The target is fusaric acid biosynthesis protein 2 from Gibberella moniliformis.

Target sequence: MASELKEYLVIIPDLPDVLAKRQVLLKPHNQDAAPLVKAGRVPFFGSTLAHHSAEGQQVAENGTVMIIKAESEEEIKEIIRKDIFTIEGVWDFGRLSIWPFKSK

Starting nanobody, numbered sequentially along the chain: EVQLVESGGGVVQPGRSLRLSCAASGFDIIYYLTHWVRQAPGKGLEWIGNIRFGGITNYNPSLKSLVTISRDDSTNTLYLQMNSLRAEDTAIYYCARLVGPDGRPSDLEYWGKGTLVTVSS

Folding the sequences together gives this model.
Amino acid sequence: MASELKEYLVIIPDLPDVLAKRQVLLKPHNQDAAPLVKAGRVPFFGSTLAHHSAEGQQVAENGTVMIIKAESEEEIKEIIRKDIFTIEGVWDFGRLSIWPFKSK
Amino acid sequence: EVQLVESGGGVVQPGRSLRLSCAASGFDIIYYLTHWVRQAPGKGLEWIGNIRFGGITNYNPSLKSLVTISRDDSTNTLYLQMNSLRAEDTAIYYCARLVGPDGRPSDLEYWGKGTLVTVSS
Repeated sequence: MASELKEYLVIIPDLPDVLAKRQVLLKPHNQDAAPLVKAGRVPFFGSTLAHHSAEGQQVAENGTVMIIKAESEEEIKEIIRKDIFTIEGVWDFGRLSIWPFKSK
Repeated sequence: EVQLVESGGGVVQPGRSLRLSCAASGFDIIYYLTHWVRQAPGKGLEWIGNIRFGGITNYNPSLKSLVTISRDDSTNTLYLQMNSLRAEDTAIYYCARLVGPDGRPSDLEYWGKGTLVTVSS
């Protein structure tokens, strides 16, 4: 039997004081993610916040949460390790958390 | 799709200078860590240096005084300037885009086809 993709909850906090860098790097980060998104392998993504912000104020993003379909946690670690957010110091790879997941 | 195409190679005399180009497409070169690497005949790959987001360059210490890496954001092109060329600089020169934080050779996912530089005395 060929390996099947499994769902994982992926939580990766940002490094301190990177909000401006995150904004500048968002375009290439989205480009890094595009092949997985096109393949339907990222059914959910969003940002964690330091706090909720008033409408019209800057959103206080401090991390990323995704559901990723992958063959293994090792594959997810490589996806995250190779992302420009990791390479350029937006994501704190040392605090990456991966959980087997079942969508309801 | 991500592509890298090197150019500017050829036969040059010792002591001369040469500038190589690497035209990038499918990504904005200003954001990504990109490298110059060379392979002399019968030898392994030798890392020359890189340039990363923010324009910060790093060089192989043994080549640092001989080479300069730069880029032109408006033409999406990476450059390698080589000075005082010697016979031992004869090699195929490649540009490559890094896809991991460690800069391991296995992390260089996108390579150009290379451009040959021959320094003939």

All structures here are models, and the effects on binding are computed estimates that no experiment has tested.

What happens if we make R52→W in the binder's CDR2? The mutant ranks just as poorly as the start. Neither has a reliable placement on the target, so there are no contacts to compare, and we keep the start.

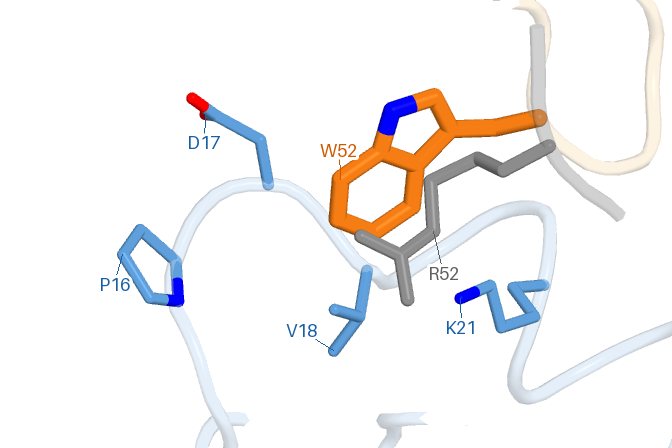
R52→W near target P16, D17, V18 and K21, with the old binder overlaid on the new pose, the old side chain gray, the new one orange and target residues blue. Here and below, any dashes link polar atoms that lie close in one sampled model; the text goes by what most predictions agree on, which may be fewer bonds.

How about F53→P, next door in CDR2? It ranks equally poorly. Proline restricts the backbone and removes an aromatic ring, and the binding mode stays unresolved.

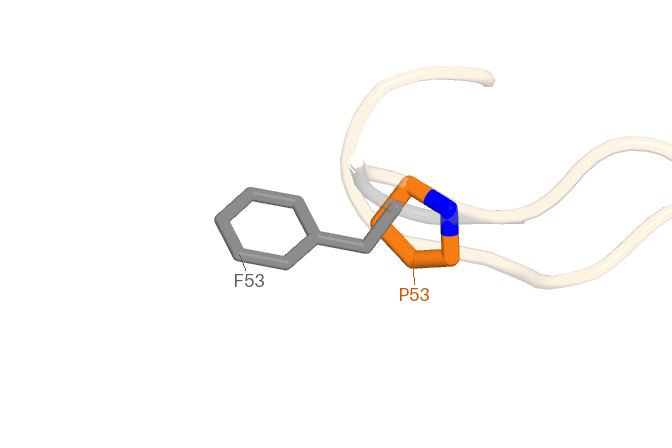
F53→P, with the old binder overlaid on the new pose and no target residue close enough to draw.

What does P101→D do in CDR3? The ranking stays just as low. Exchanging a rigid residue for an acidic one yields no trustworthy pose.

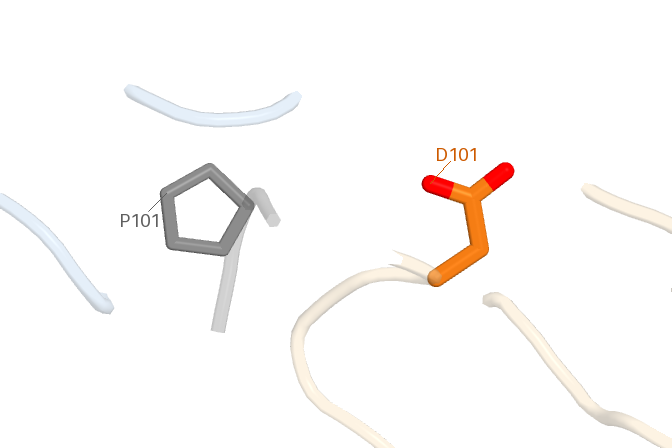
P101→D in overlay, with no target residue in range.

And if we shorten a CDR2 side chain with R52→A? This ranks no better than the start. With the long, charged side chain gone, the binder's position is still uncertain.

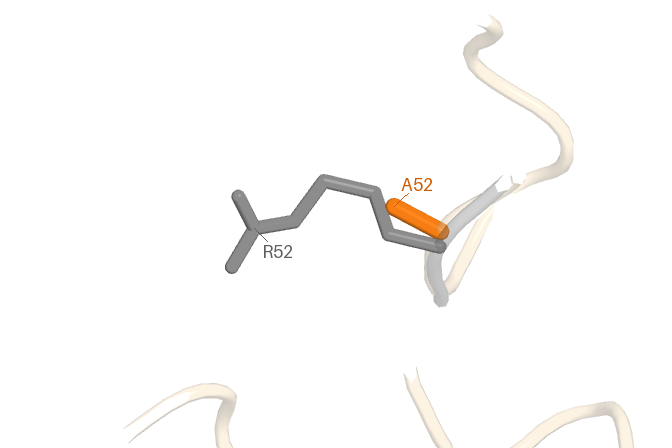
R52→A in overlay, with no target residue nearby.

Suppose we keep that charge, with R52→K? The mutant again ranks equally poorly. Lysine, like tryptophan and alanine, leaves us without a dependable interface to interpret.

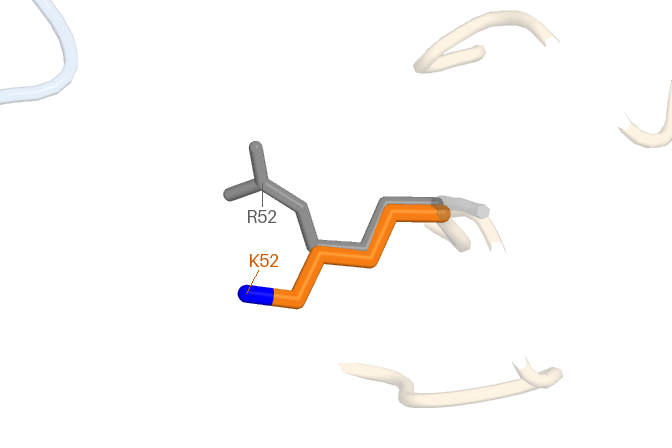
R52→K in overlay, with no target residue near enough to show.

Does V99→Y in CDR3 change the picture? It ranks about the same. The larger, aromatic side chain brings no convincing pose, so the start remains the best design so far.

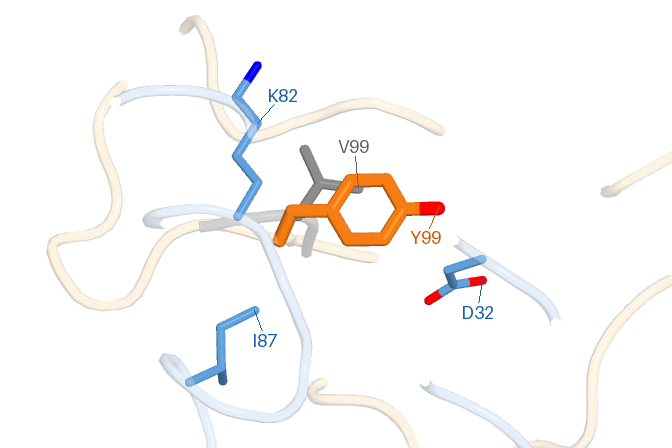
V99→Y with target D32, K82 and I87.

What do you expect from Y32→R in CDR1? This mutant is predicted to bind far better and becomes the best design so far. Where the tyrosine version had no settled placement, binder R32 forms a salt bridge with target D32, hydrogen-bonds to the backbone of target P28 and rests against target I84. Arginine probably suits this helical surface because its charged tip can serve both an acid and a backbone carbonyl, while its long stem offers packing.

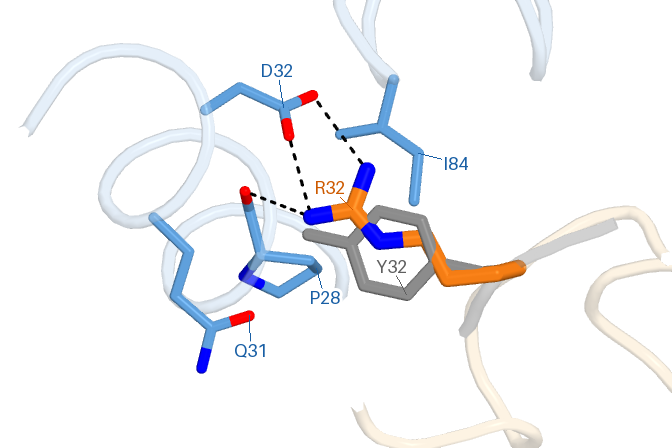
Y32→R with target P28, Q31, D32 and I84.

What does one extra carbon do, in the CDR1 substitution D28→E? The ranking hardly moves, and we keep D28. The aspartate only grazes target K27, whereas glutamate reaches it in a salt bridge, and binder F53 gains contact with target K21. However, binder R32 loses its hydrogen bond to target P28, and binder P101 its packing on target R81, so the changes may cancel.

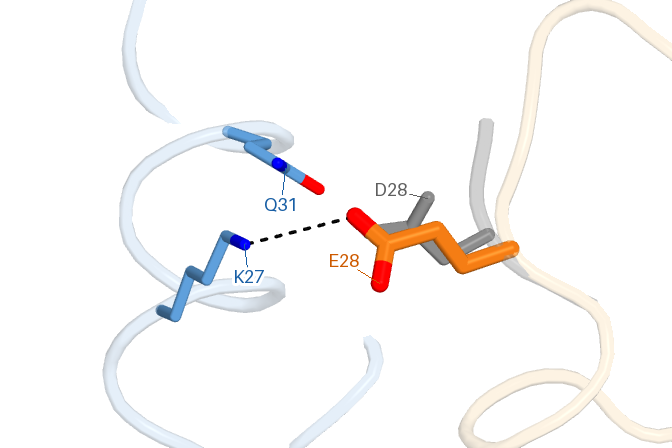
D28→E with target K27 and Q31.

How does L33→Y fare, also in CDR1? It ranks worse, so leucine stays. Both side chains lie against target I87, but the mutant lacks the hydrogen bond from binder R52 to that residue's backbone. The larger ring may disturb the neighboring loop's fit.

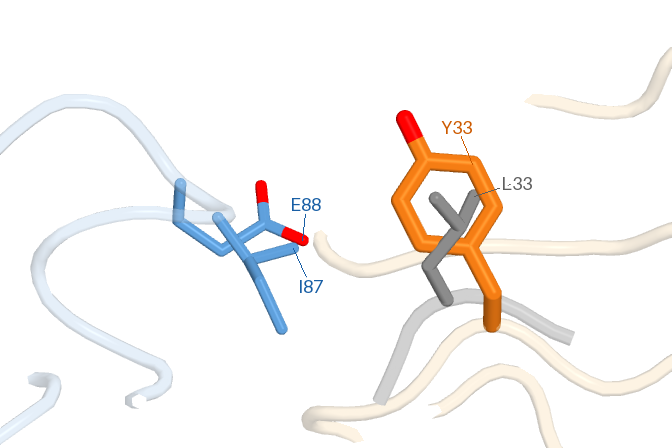
L33→Y with target I87 and E88.

What about P105→L in CDR3? It ranks slightly better and is carried forward alongside R32. Neither proline nor leucine touches the target consistently, so the contacts do not explain this small gain.

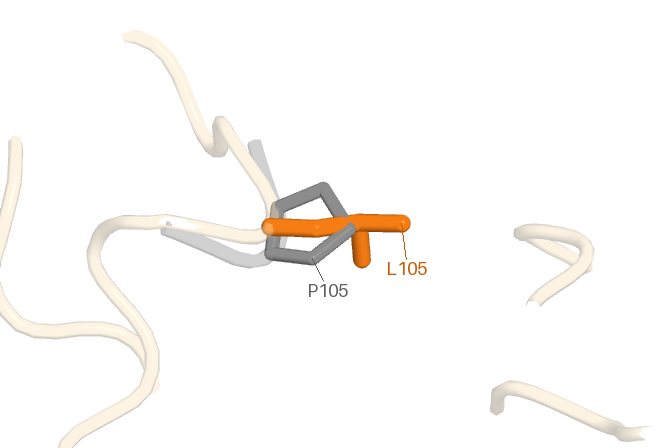
P105→L, with no target residue close enough to draw.

What follows from F53→L in CDR2? Predicted binding is far worse, and we retain F53. Its ring spans target V24, L25 and E88, while leucine reaches only L25. Binder Y31 picks up target V24, but binder R32 and R52 lose their hydrogen bonds to the target backbone, and binder L33 comes off target I87. The broad ring seems to help seat the whole interface.

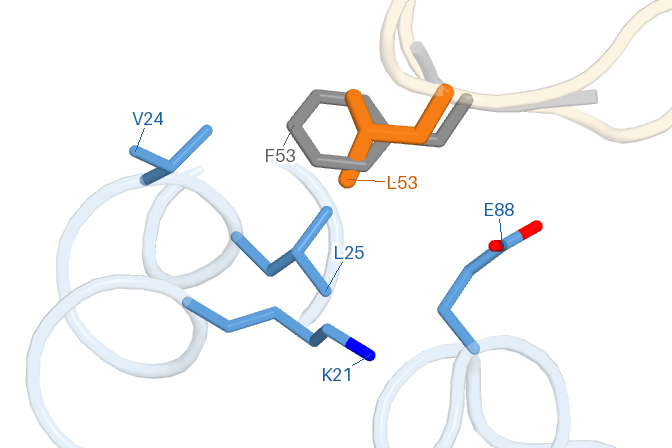
F53→L with target K21, V24, L25 and E88.

Where does R32→V in CDR1 land? It ranks far worse and is set aside. Arginine engaged target P28, D32 and I84, whereas the valine mutant cannot be placed reliably. A short, nonpolar side chain presumably lacks both the reach and the polar groups for this site.

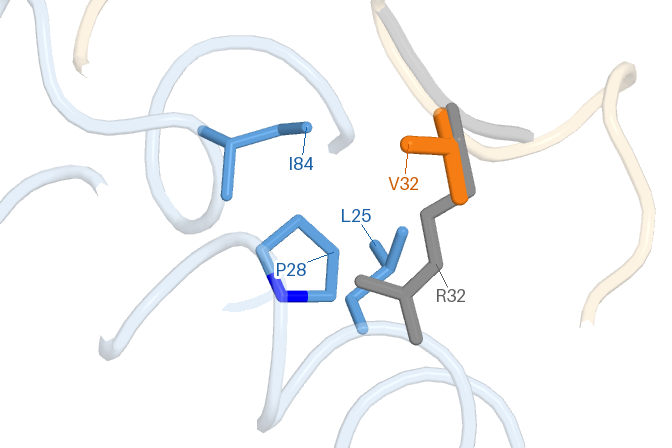
R32→V in overlay, with target L25, P28 and I84.

What if we remove a CDR3 side chain, with L98→G? The mutant ranks better, so G98 joins R32 and L105 in the best design so far. Leucine had no lasting target contact, and glycine merely brushes target I87. Less bulk or more flexibility might help the loop settle, though the contacts alone cannot tell us.

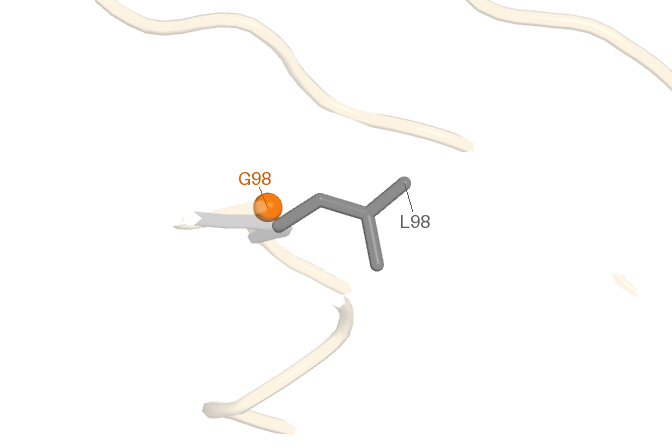
L98→G, with no target residue in drawing range.

How does P101→L, farther along CDR3, compare? It is predicted to bind worse, and proline stays. Proline skims target R81, T86 and I87, and leucine skims only I87. Binder F53 gains a backbone hydrogen bond to target E88, and binder V99 and E109 gain packing on target I87 and K82, respectively. These gains apparently fail to offset binder R32 leaving target I84 and binder R52 losing its hydrogen bond to target I87.

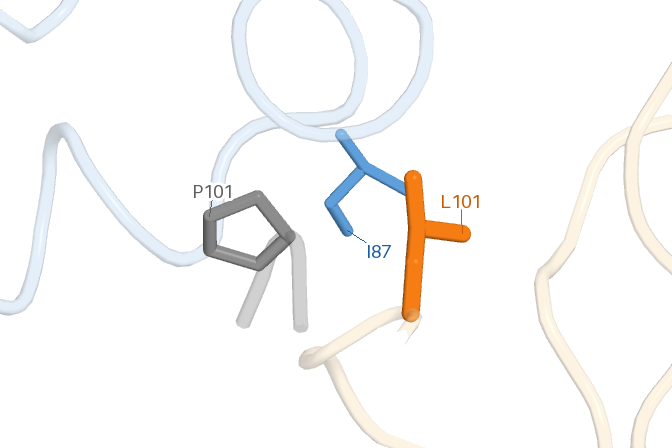
P101→L in overlay, with target I87.

What happens if we now reverse the CDR1 substitution, with R32→Y? It ranks worse, so we keep arginine. Tyrosine preserves the hydrogen bond to target P28 and the contact with I84, and adds packing against target P28 and D32. Yet it offers target D32 a hydrogen bond in place of a salt bridge. Charge at binder position 32 seems to matter, even though binder R97 now pairs with that acid and binder V99 meets target I87. Unlike the start, this tyrosine version has a defined pose, which suggests that L98→G/P105→L together support the interface.

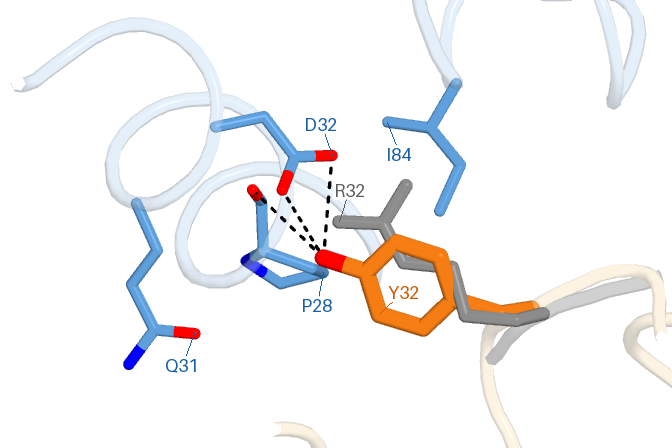
R32→Y with target P28, Q31, D32 and I84.

What does a positive charge do in CDR3, with P101→R? Predicted binding is about unchanged, and P101 remains. In place of proline's glancing contacts, arginine hydrogen-bonds to the backbone of target I87, while binder R52 loses its own bond there. Binder L33 gives way to V99 against target I87, and binder R32 adds packing on target P28. It looks like an even trade.

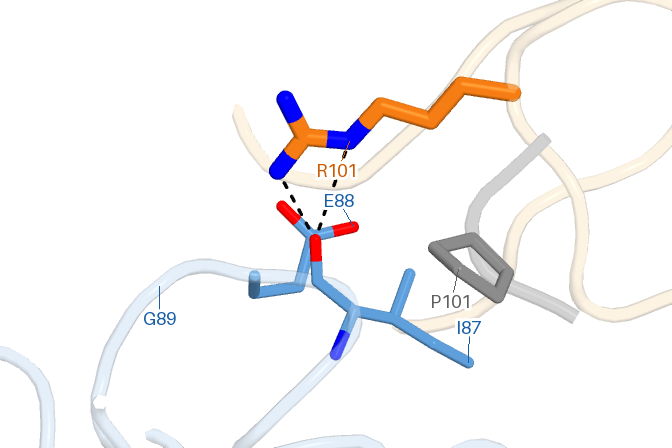
P101→R in overlay, with target I87, E88 and G89.

And a positive charge in CDR2, with F53→K? This mutant ranks far worse and is dropped. Phenylalanine covered target V24, L25 and E88, but lysine gives no credible pose. Although it could in principle pair with E88, it is probably a poor match for the nonpolar V24 and L25.

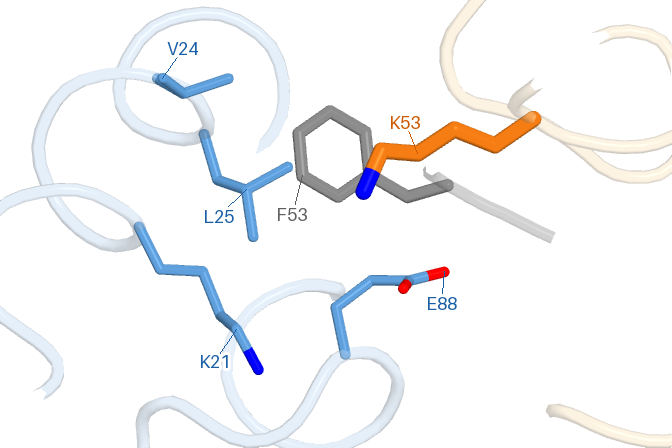
F53→K with target K21, V24, L25 and E88.

The best design overall is Y32→R/L98→G/P105→L. It ranks far better than the start, and its interface is predicted with moderate confidence.

Final sequence: EVQLVESGGGVVQPGRSLRLSCAASGFDIIYRLTHWVRQAPGKGLEWIGNIRFGGITNYNPSLKSLVTISRDDSTNTLYLQMNSLRAEDTAIYYCARGVGPDGRLSDLEYWGKGTLVTVSS

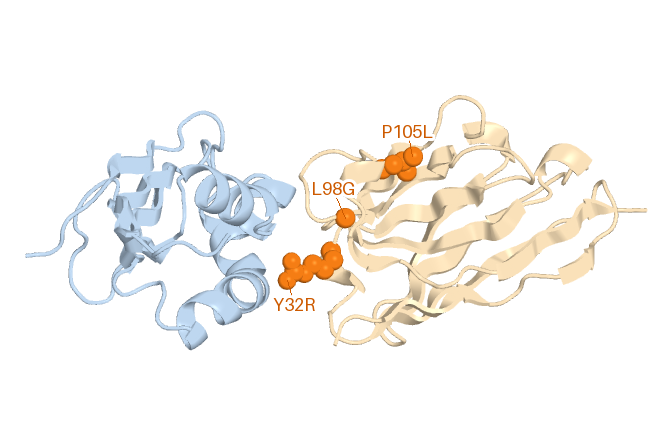
The whole final complex, with the target pale blue, the binder pale orange and the side chains that differ from the start as orange spheres.

So what does this target want from a binder? The predictions favor arginine at binder position 32, to engage target D32, I84 and the P28 backbone, and phenylalanine at 53, to cover target V24, L25 and E88. Around these, binder Y31 lies against target L25 and P28, binder L33 meets target I87, and binder R52 bonds to the I87 backbone and pairs with target E88. In CDR3, V99 rests on target K82, while the acidic D107 and E109 pair with target R81 and K82, respectively, although no substitution tests those salt bridges.

The predictions also favor glycine at binder position 98 and, slightly, leucine at 105, despite little or no direct contact. They argue against valine or tyrosine at 32, leucine or lysine at 53, tyrosine at 33 and leucine at 101. In these models, mutants that add contacts while giving up those of binder R32 or R52 rank no better, so judge each substitution by its effect on the whole interface.